# An antibody Fv against yeast TFIID subunit 14

The binder covers a surface of Saccharomyces cerevisiae transcription initiation factor TFIID subunit 14 where an exposed strand runs beside helices. A hydrophobic patch lies between them, bordered by acidic side chains.

Target: SVKGSVDLEKLAFGLTKLNEDDLVGVVQMVTDNKTPEMNVTNNVEEGEFIIDLYSLPEGLLKSLWDYVKKNT

Starting Fv: VH: QVQLVQSGAEVKKPGASVKVSCKASGYTFTDFAISWVRQAPGQGIEWMGWILPYNGKTNYAQKVQGRVTMTTDRSTSTAYMDLRSLRSDDTAVYYCARFPSPTDPYKFVHSKRAVWGQGTTVTVSS VL: DVVMTQSPLSLPVTLGQPASISCRSSQSLDDSDGGPYLNWFQQRPGQSPRRLIYKISNRSSGVPDRFSGSGSGTDFTLKISRVEAEDVGFYYCMQATLLPYTFGGGTKVEIK

In silico complex, binder last:
Amino acid sequence: SVKGSVDLEKLAFGLTKLNEDDLVGVVQMVTDNKTPEMNVTNNVEEGEFIIDLYSLPEGLLKSLWDYVKKNT
Amino acid sequence: QVQLVQSGAEVKKPGASVKVSCKASGYTFTDFAISWVRQAPGQGIEWMGWILPYNGKTNYAQKVQGRVTMTTDRSTSTAYMDLRSLRSDDTAVYYCARFPSPTDPYKFVHSKRAVWGQGTTVTVSS
Amino acid sequence: DVVMTQSPLSLPVTLGQPASISCRSSQSLDDSDGGPYLNWFQQRPGQSPRRLIYKISNRSSGVPDRFSGSGSGTDFTLKISRVEAEDVGFYYCMQATLLPYTFGGGTKVEIK
């Protein structure tokens, strides 16, 4: 499915391709832009990071997609 | 703390059934697939199948297809594996395990931990 | 089904020396949807398996940096840079790219 100009399935797949160092950038980007309606889990103690992509604002989705394209 | 806690050991006769439970805690149950694997004494690990708690979809290994049913109860965050028509070669330690699910196209799941239950010994003997 | 073949089946090692375990898949894991989910598991005697490496080269939480994974296509390797006594046990590769998920036959690591 698409939200805004971003294909969520391609974004999810692209995120799985990032190495650990680049994934830190994703965590920072999501954390810095957190809003109440976003469904994000960042459980540092358990080493878990979960994003419901459909819950993210379109601007953040575009930024994440640009980041994935740049780093894959 | 993320945990998977399994039901206790079972002793069964050939032809019987066994149902092993796996109670999850410390995370959102519907975010991850639950896989079932087993390990016969002195043998390697064998994957049996998985279930997606959010929609109940399953995929079973060919070797156990037709004899296994995997289910979940979201209200108790518990997964179940029911193995029927038991044979002596079903004697094994059965584990549930939580893996990130590649089948949720709208979620990105990253985990540095695989979480395994403690194992349930099932002995099938006459 | 994707067949995962490990070698060697038994790996006696001297403490402090490196060890290397090979895993080969019967078909390429590079060209599959969902990415290259190639995992390595350790099972110490009498314990549940634990994941050491996921997605070929990423260490799971709490796994020492002496463990490393590499590979692509059909050829994957787990390395232990300096074997310690606690590393005794069985090691399994597992592909989670194509259903059904399949495990290698295991490699027994022991101190000689």
């Amino acid at each position: 499915s698409v939200k805004g100009s971003v294909d969520l399935e391609k974004l999810a797949f692209g995120l799985t391709k990032l190495n650990e160092d680049d994934l830190v950038g994703v965590v920072q980007m999501v954390t810095d832009n957190k809003t109440p309606e976003m469904n994000v889990t960042n459980n540092v103690e358990e080493g878990e990071f979960i994003i419901d992509l459909y819950s993210l604002p379109e601007g953040l989705l575009k930024s994440l997609w640009d980041y994935v394209k740049k780093n894959t | 703390q993320v945990q998977l806690v399994q039901s206790g050991a079972e002793v069964k006769k050939p032809g019987a059934s066994v149902k092993v439970s796996c109670k999850a805690s410390g995370y959102t149950f519907t975010d991850f697939a639950i896989s079932w694997v087993r390990q016969a004494p002195g043998q390697g690990i064998e994957w049996m199948g998985w279930i997606l708690p959010y929609n109940g979809k399953t995929n079973y290994a060919q070797k156990v297809q037709g004899r296994v049913t995997m289910t979940t109860d979201r209200s108790t965050s518990t997964a179940y594996m029911d193995l029927r028509s038991l044979r002596s070669d079903d004697t094994a330690v059965y584990y549930c395990a939580r893996f990130p699910s590649p089948t949720d196209p709208y979620k990105f799941v990253h985990s540095k931990r695989a979480v395994w239950g403690q194992g349930t010994t099932v002995t099938v003997s006459s | 089904d994707v067949v995962m073949t490990q070698s060697p089946l038994s790996l006696p090692v001297t403490l402090g020396q490196p060890a290397s375990i090979s895993c080969r898949s019967s078909q390429s894991l590079d060209d599959s949807d969902g990415g290259p989910y190639l995992n390595w598991f350790q099972q110490r005697p009498g314990q549940s398996p634990r994941r050491l490496i996921y997605k070929i080269s990423n260490r799971s939480s709490g796994v020492p940096d002496r463990f490393s994974g590499s590979g692509s296509g059909t050829d994957f390797t787990l390395k232990i840079s300096r074997v310690e006594a606690e590393d005794v046990g069985f090691y399994y590769c597992m592909q989670a790219t194509l259903l059904p998920y399949t495990f290698g036959g295991g490699t027994k690591v022991e101190i000689k």

HC and LC denote the binder's heavy and light chains, each numbered sequentially. Initially, CDR-H3 forms backbone hydrogen bonds with target G47, F49, I51 and L53, while the LC sits near target F13, T16 and E20. All structures and binding effects described here come from computational prediction, not from experiment. Each round mutates the incumbent, the best design so far.

## Round 1: HC F108->G

The predicted effect of HC F108->G is strongly negative. This CDR-H3 phenylalanine nestles among target L15, T16, L23, F49 and I51, bridging helices and strand. With glycine, the binder has no reliable placement. Removing the ring probably leaves the hydrophobic patch unfilled and loosens the backbone that pairs with target I51.

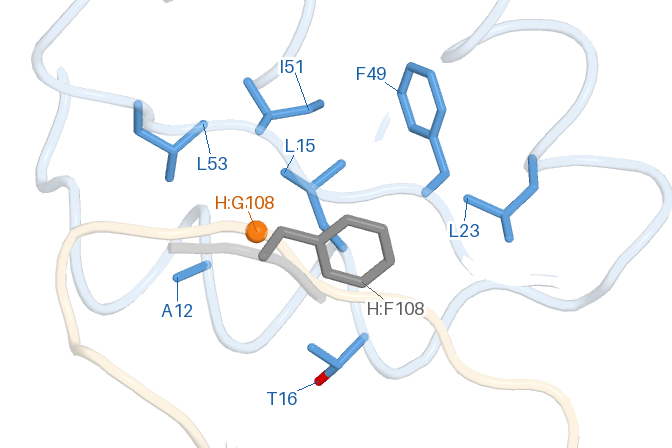
HC F108->G near target L15, T16, L23, F49 and I51, with the old side chain gray, the new orange and target residues blue. The close-ups each come from a single predicted structure, whose polar contacts are dashed; the text follows the consensus of the predictions, so the two can differ.

## Round 2: HC H110->F + LC Y101->A

HC H110->F + LC Y101->A comes out behind in the prediction. HC H110 touches target L23 and hydrogen-bonds to target E20, a bond that phenylalanine's ring cannot make. LC Y101, in CDR-L3, has no stable target contact but might support neighboring loops. The variant's position is uncertain, and either mutation could be responsible.

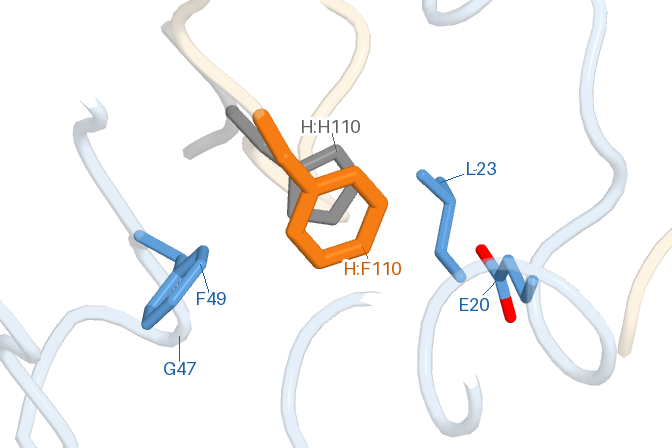
HC H110->F beside target E20, L23, G47 and F49.

## Round 3: LC G34->D + LC Y54->D

For LC G34->D + LC Y54->D, the predicted effect is negative. LC G34 in CDR-L1 grazes target F13, and the framework residue LC Y54 hydrogen-bonds to target E20. No dependable complex emerges for the variant. Replacing a hydrogen-bond donor with a carboxylate near that glutamate is a plausible cause, though it is not tested alone.

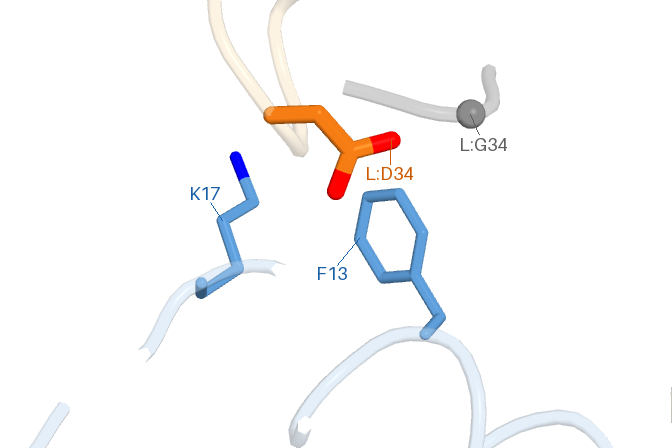
LC G34->D overlaid on the incumbent's pose, near target F13 and K17.

## Round 4: HC P105->W + HC F108->D + LC D33->F

HC P105->W + HC F108->D + LC D33->F falls far behind in the prediction. In the incumbent, HC P105 rests against target E9, HC F108 fills the hydrophobic patch, and LC D33 skims target F13. The variant cannot be placed with confidence. Putting charge into the patch is probably costly, and the new bulky rings may also interfere.

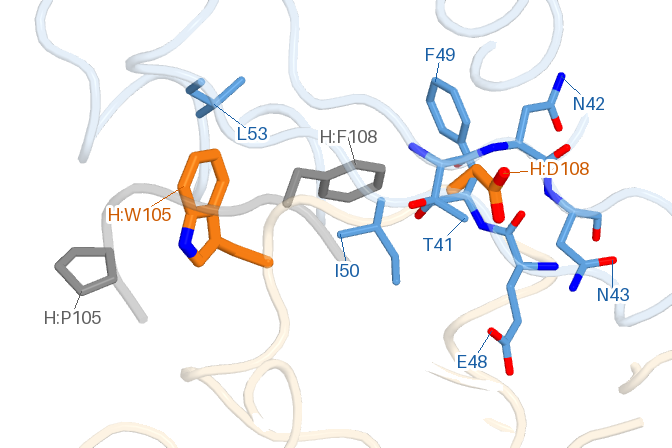
HC P105->W + HC F108->D overlaid on the incumbent's pose, with target T41, E48, F49, I50 and L53.

## Round 5: HC F108->I + HC V109->I + LC Y54->R

A large negative predicted effect follows HC F108->I + HC V109->I + LC Y54->R. The original residues meet the hydrophobic patch, target I50 and target E20, respectively; the new contacts are unresolved. Isoleucine is hydrophobic, but its branched shape may substitute poorly for a flat ring at HC 108. The accompanying mutations prevent a firm conclusion.

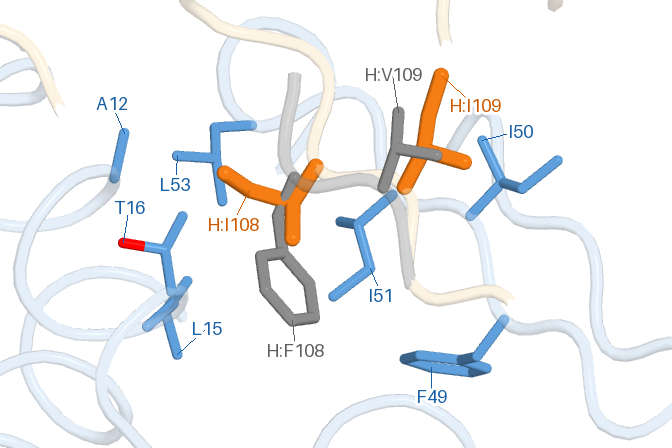
HC F108->I + HC V109->I among target L15, T16, F49, I50 and I51.

## Round 6: LC G35->P

LC G35->P comes out far ahead in the prediction and replaces the starting design as incumbent. The glycine only brushes target F13. Proline brushes both target F13 and T16, and neighboring LC P36 now settles against that threonine. Because proline restricts backbone motion, the gain may come from holding CDR-L1 in a shape that fits the helix.

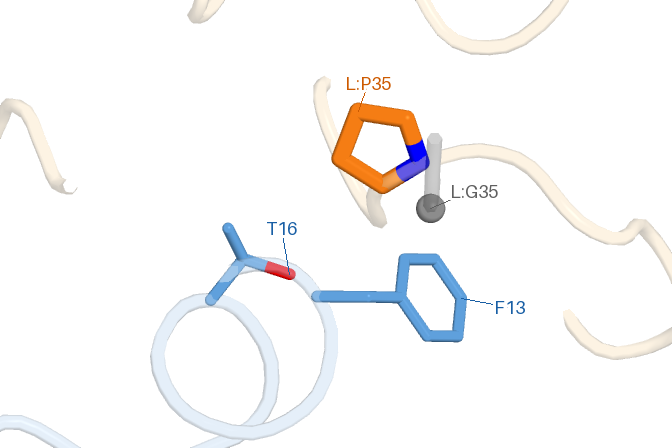
LC G35->P next to target F13 and T16.

## Round 7: HC P100->N + HC Y106->S

The predicted effect of HC P100->N + HC Y106->S is positive, and both CDR-H3 mutations are kept. Serine gives up the tyrosine's contacts with target S1, L8 and E9 but preserves the backbone bond to target L53. HC 100 has no consistent target contact either way, while LC Y54 gains packing against target E20. The tyrosine ring appears dispensable here, although the contacts do not clearly explain the improvement.

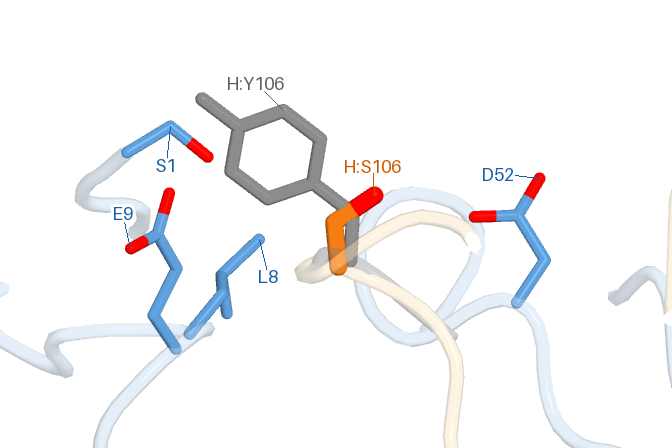
HC Y106->S with target S1, L8, E9 and D52.

## Round 8: HC F32->S + HC K107->Q

With HC F32->S + HC K107->Q, the design lands far behind in the prediction. In CDR-H1, serine scarcely reaches target I50, which the phenylalanine covered, and HC D31 loses that contact too. HC 107 shifts from target I51 and D52 to I50, and LC Y54 loses its hydrogen bond to target E20. Thinner packing and the loss of positive charge beside target D52 may both matter.

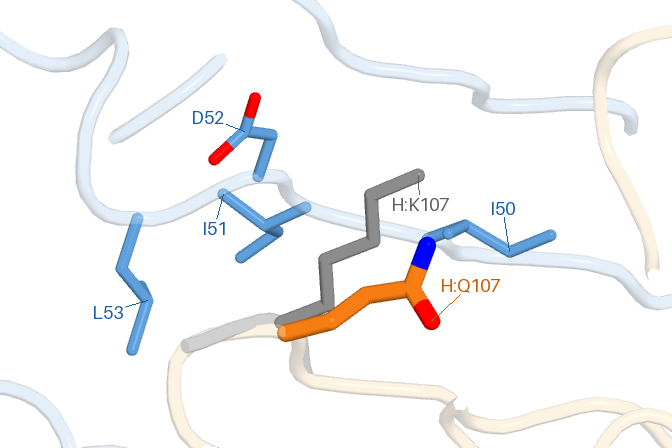
HC K107->Q alongside target I50, I51, D52 and L53.

## Round 9: HC F32->L + HC N55->S + LC D30->V

HC F32->L + HC N55->S + LC D30->V comes out ahead in the prediction, so all three join the incumbent. LC 30, previously without steady contact, gains a backbone hydrogen bond to target K17. HC S111 now lies against target E48 and hydrogen-bonds to it. These gains may outweigh HC 32 losing contact with target I50. HC 55, in CDR-H2, stays off the interface, and no single mutation can be credited.

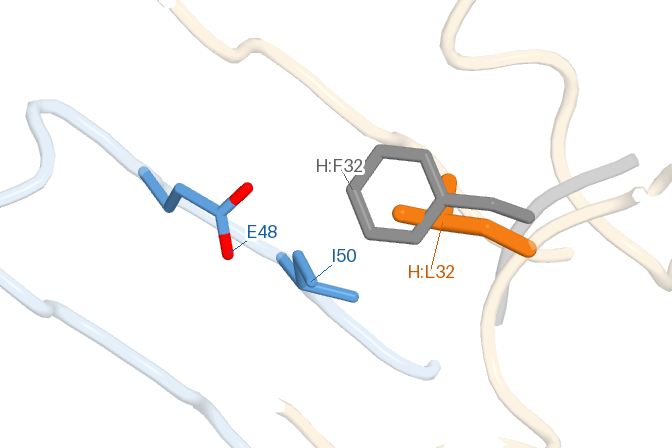
HC F32->L near target E48 and I50.

## Round 10: HC R98->N + HC S111->K + LC G34->F

The predicted effect is sharply negative for HC R98->N + HC S111->K + LC G34->F. Both HC mutations alter partners of target E48, replacing the salt-bridging arginine and the hydrogen-bonding serine. LC G34 lightly touches target F13 and K17, where a ring might not fit. No trustworthy arrangement is found, so disruption around target E48 remains only a likely explanation.

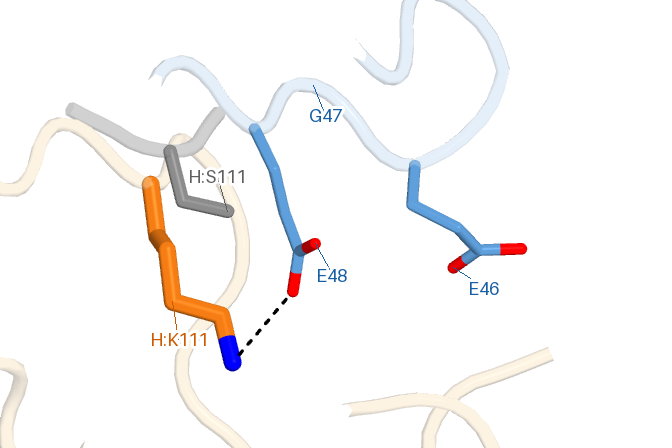
HC S111->K beside target E46, G47 and E48.

## Round 11: HC K107->V + LC D33->V + LC Y37->L

In the prediction, HC K107->V + LC D33->V + LC Y37->L comes out far behind. The lysine's packing against target I50 and D52 dwindles to glancing contacts, while LC 33 stays marginal at target F13. LC 37 loses target T16, and LC V30 and P36 lose their contacts with the same helix. Weakening at either strand or helix could account for the result.

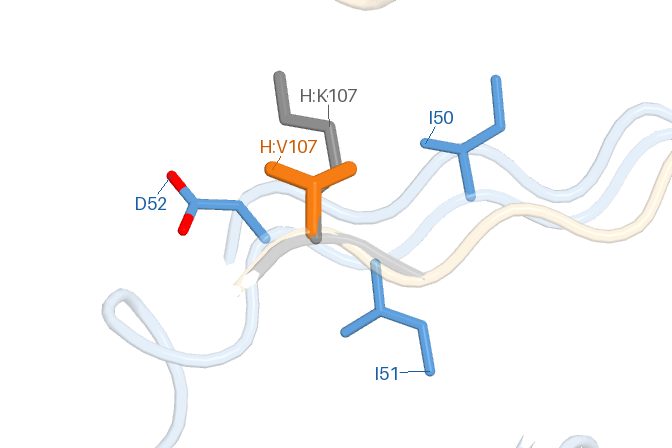
HC K107->V with target I50, I51 and D52.

## Round 12: HC F108->D

Alone, HC F108->D has a strongly negative predicted effect. Aspartate keeps the backbone bond and still touches target L15 and I51, but loses target T16, L23 and F49. HC H110 also loses its hydrogen bond to target E20. A new salt bridge from HC K112 to that glutamate does not compensate, probably because burying a carboxylate among nonpolar groups costs too much.

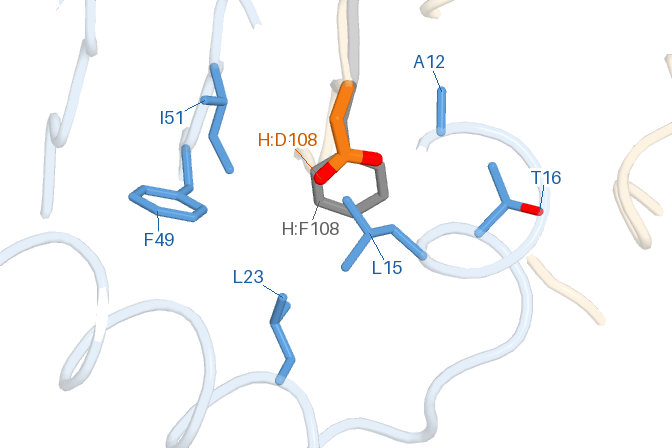
HC F108->D among target L15, T16, L23, F49 and I51.

## Round 13: LC N58->D

LC N58->D puts the design behind in the prediction. The CDR-L2 asparagine lies against target E20, and aspartate brings a negative charge there with little change in shape, which points to repulsion. LC V30 also loses its bond to target K17, and LC P35 its packing against target T16.

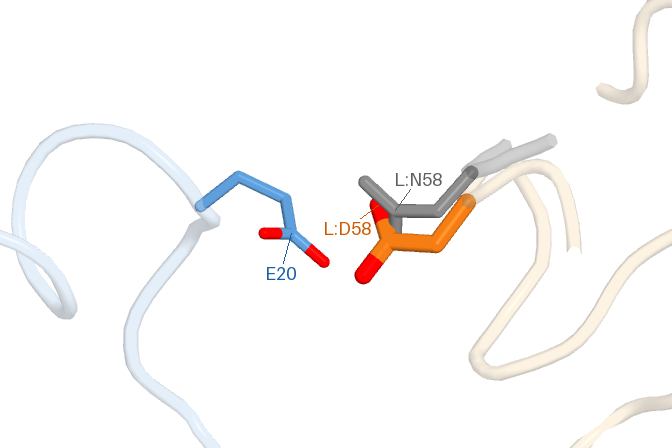
LC N58->D next to target E20.

## Round 14: HC S106->E + HC F108->L + LC P35->D

HC S106->E + HC F108->L + LC P35->D has a large negative predicted effect. Glutamate adds hydrogen bonds to target S1 but approaches the like-charged target E9. Leucine keeps the ring's contacts except target L23. Aspartate hydrogen-bonds to target T16, yet LC 35, P36 and Y37 no longer pack there. The new polar bonds apparently cannot offset repulsion and lost packing.

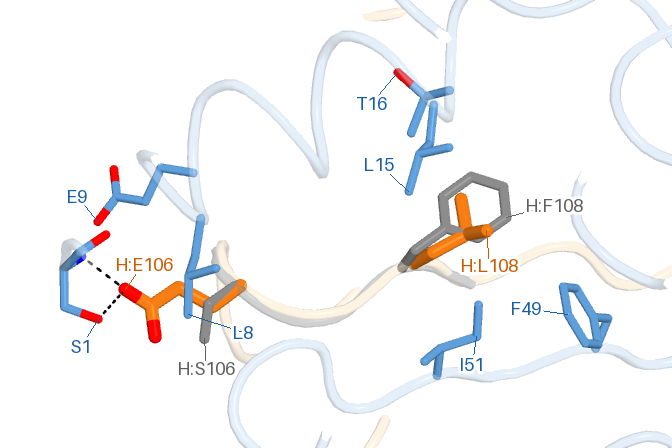
HC S106->E + HC F108->L with target S1, E9, L15, T16, F49 and I51.

## Round 15: HC V109->W + HC K112->S

The prediction places HC V109->W + HC K112->S far behind. Tryptophan still meets target I50, and serine retains the backbone bond to target G47. The losses are nearby: HC F108 no longer packs against target I51, and HC S111 releases target E48. The bulky indole may displace CDR-H3, and removing a lysine near an acidic surface may add to the cost.

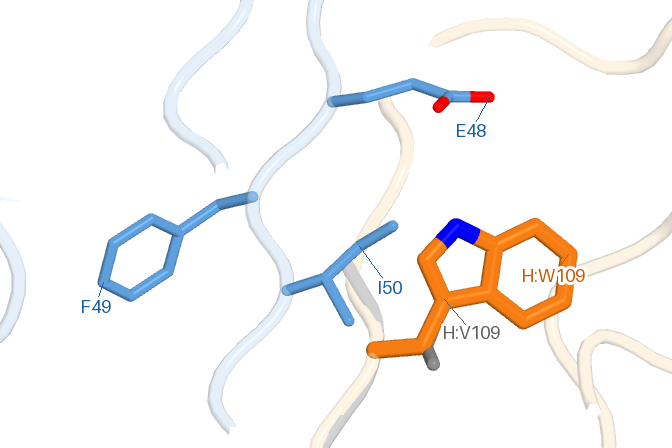
HC V109->W beside target E48, F49 and I50.

## The resulting design

The best design is the round 9 incumbent, far ahead of the start in the prediction. It carries HC F32->L + HC N55->S + HC P100->N + HC Y106->S + LC D30->V + LC G35->P.

Final Fv: VH: QVQLVQSGAEVKKPGASVKVSCKASGYTFTDLAISWVRQAPGQGIEWMGWILPYSGKTNYAQKVQGRVTMTTDRSTSTAYMDLRSLRSDDTAVYYCARFNSPTDPSKFVHSKRAVWGQGTTVTVSS VL: DVVMTQSPLSLPVTLGQPASISCRSSQSLVDSDGPPYLNWFQQRPGQSPRRLIYKISNRSSGVPDRFSGSGSGTDFTLKISRVEAEDVGFYYCMQATLLPYTFGGGTKVEIK

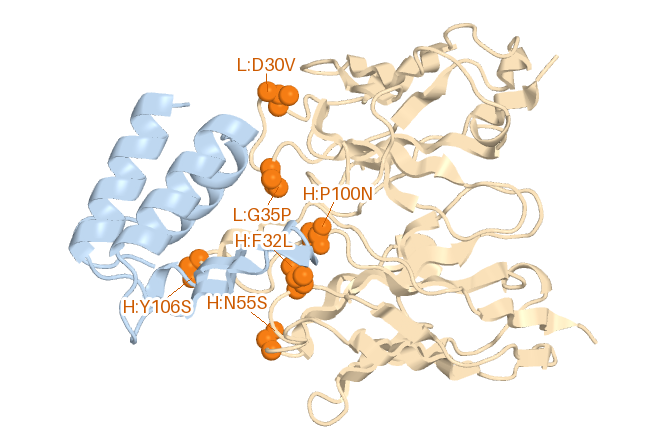
The final complex, with the target pale blue, the binder pale orange and side chains that differ from the start as orange spheres.

## What this target wants

The predictions favor a CDR-H3 that pairs with the target strand and its adjoining residue through the backbone of HC 106, 108, 110 and 112. Phenylalanine at HC 108 anchors it in the hydrophobic patch. Glycine and aspartate each fare badly there; isoleucine and leucine appear only in losing combinations.

Along the helix, the predictions favor proline at LC 35, with LC P36 and Y37 against target T16. The acidic rim is best met by positive or neutral polar groups: HC R98 and S111 at target E48, HC R113 at target E46, HC K107 near target D52, and HC H110, LC Y54 and LC N58 at target E20. Modest side chains suffice at HC 106 and 109. Apart from HC 108, LC 35 and LC 58, these preferences rest on contacts and combined mutations.

The modelled results argue against emptying or charging the hydrophobic patch, placing acids beside target E20, and trading CDR-L1 packing for a new hydrogen bond.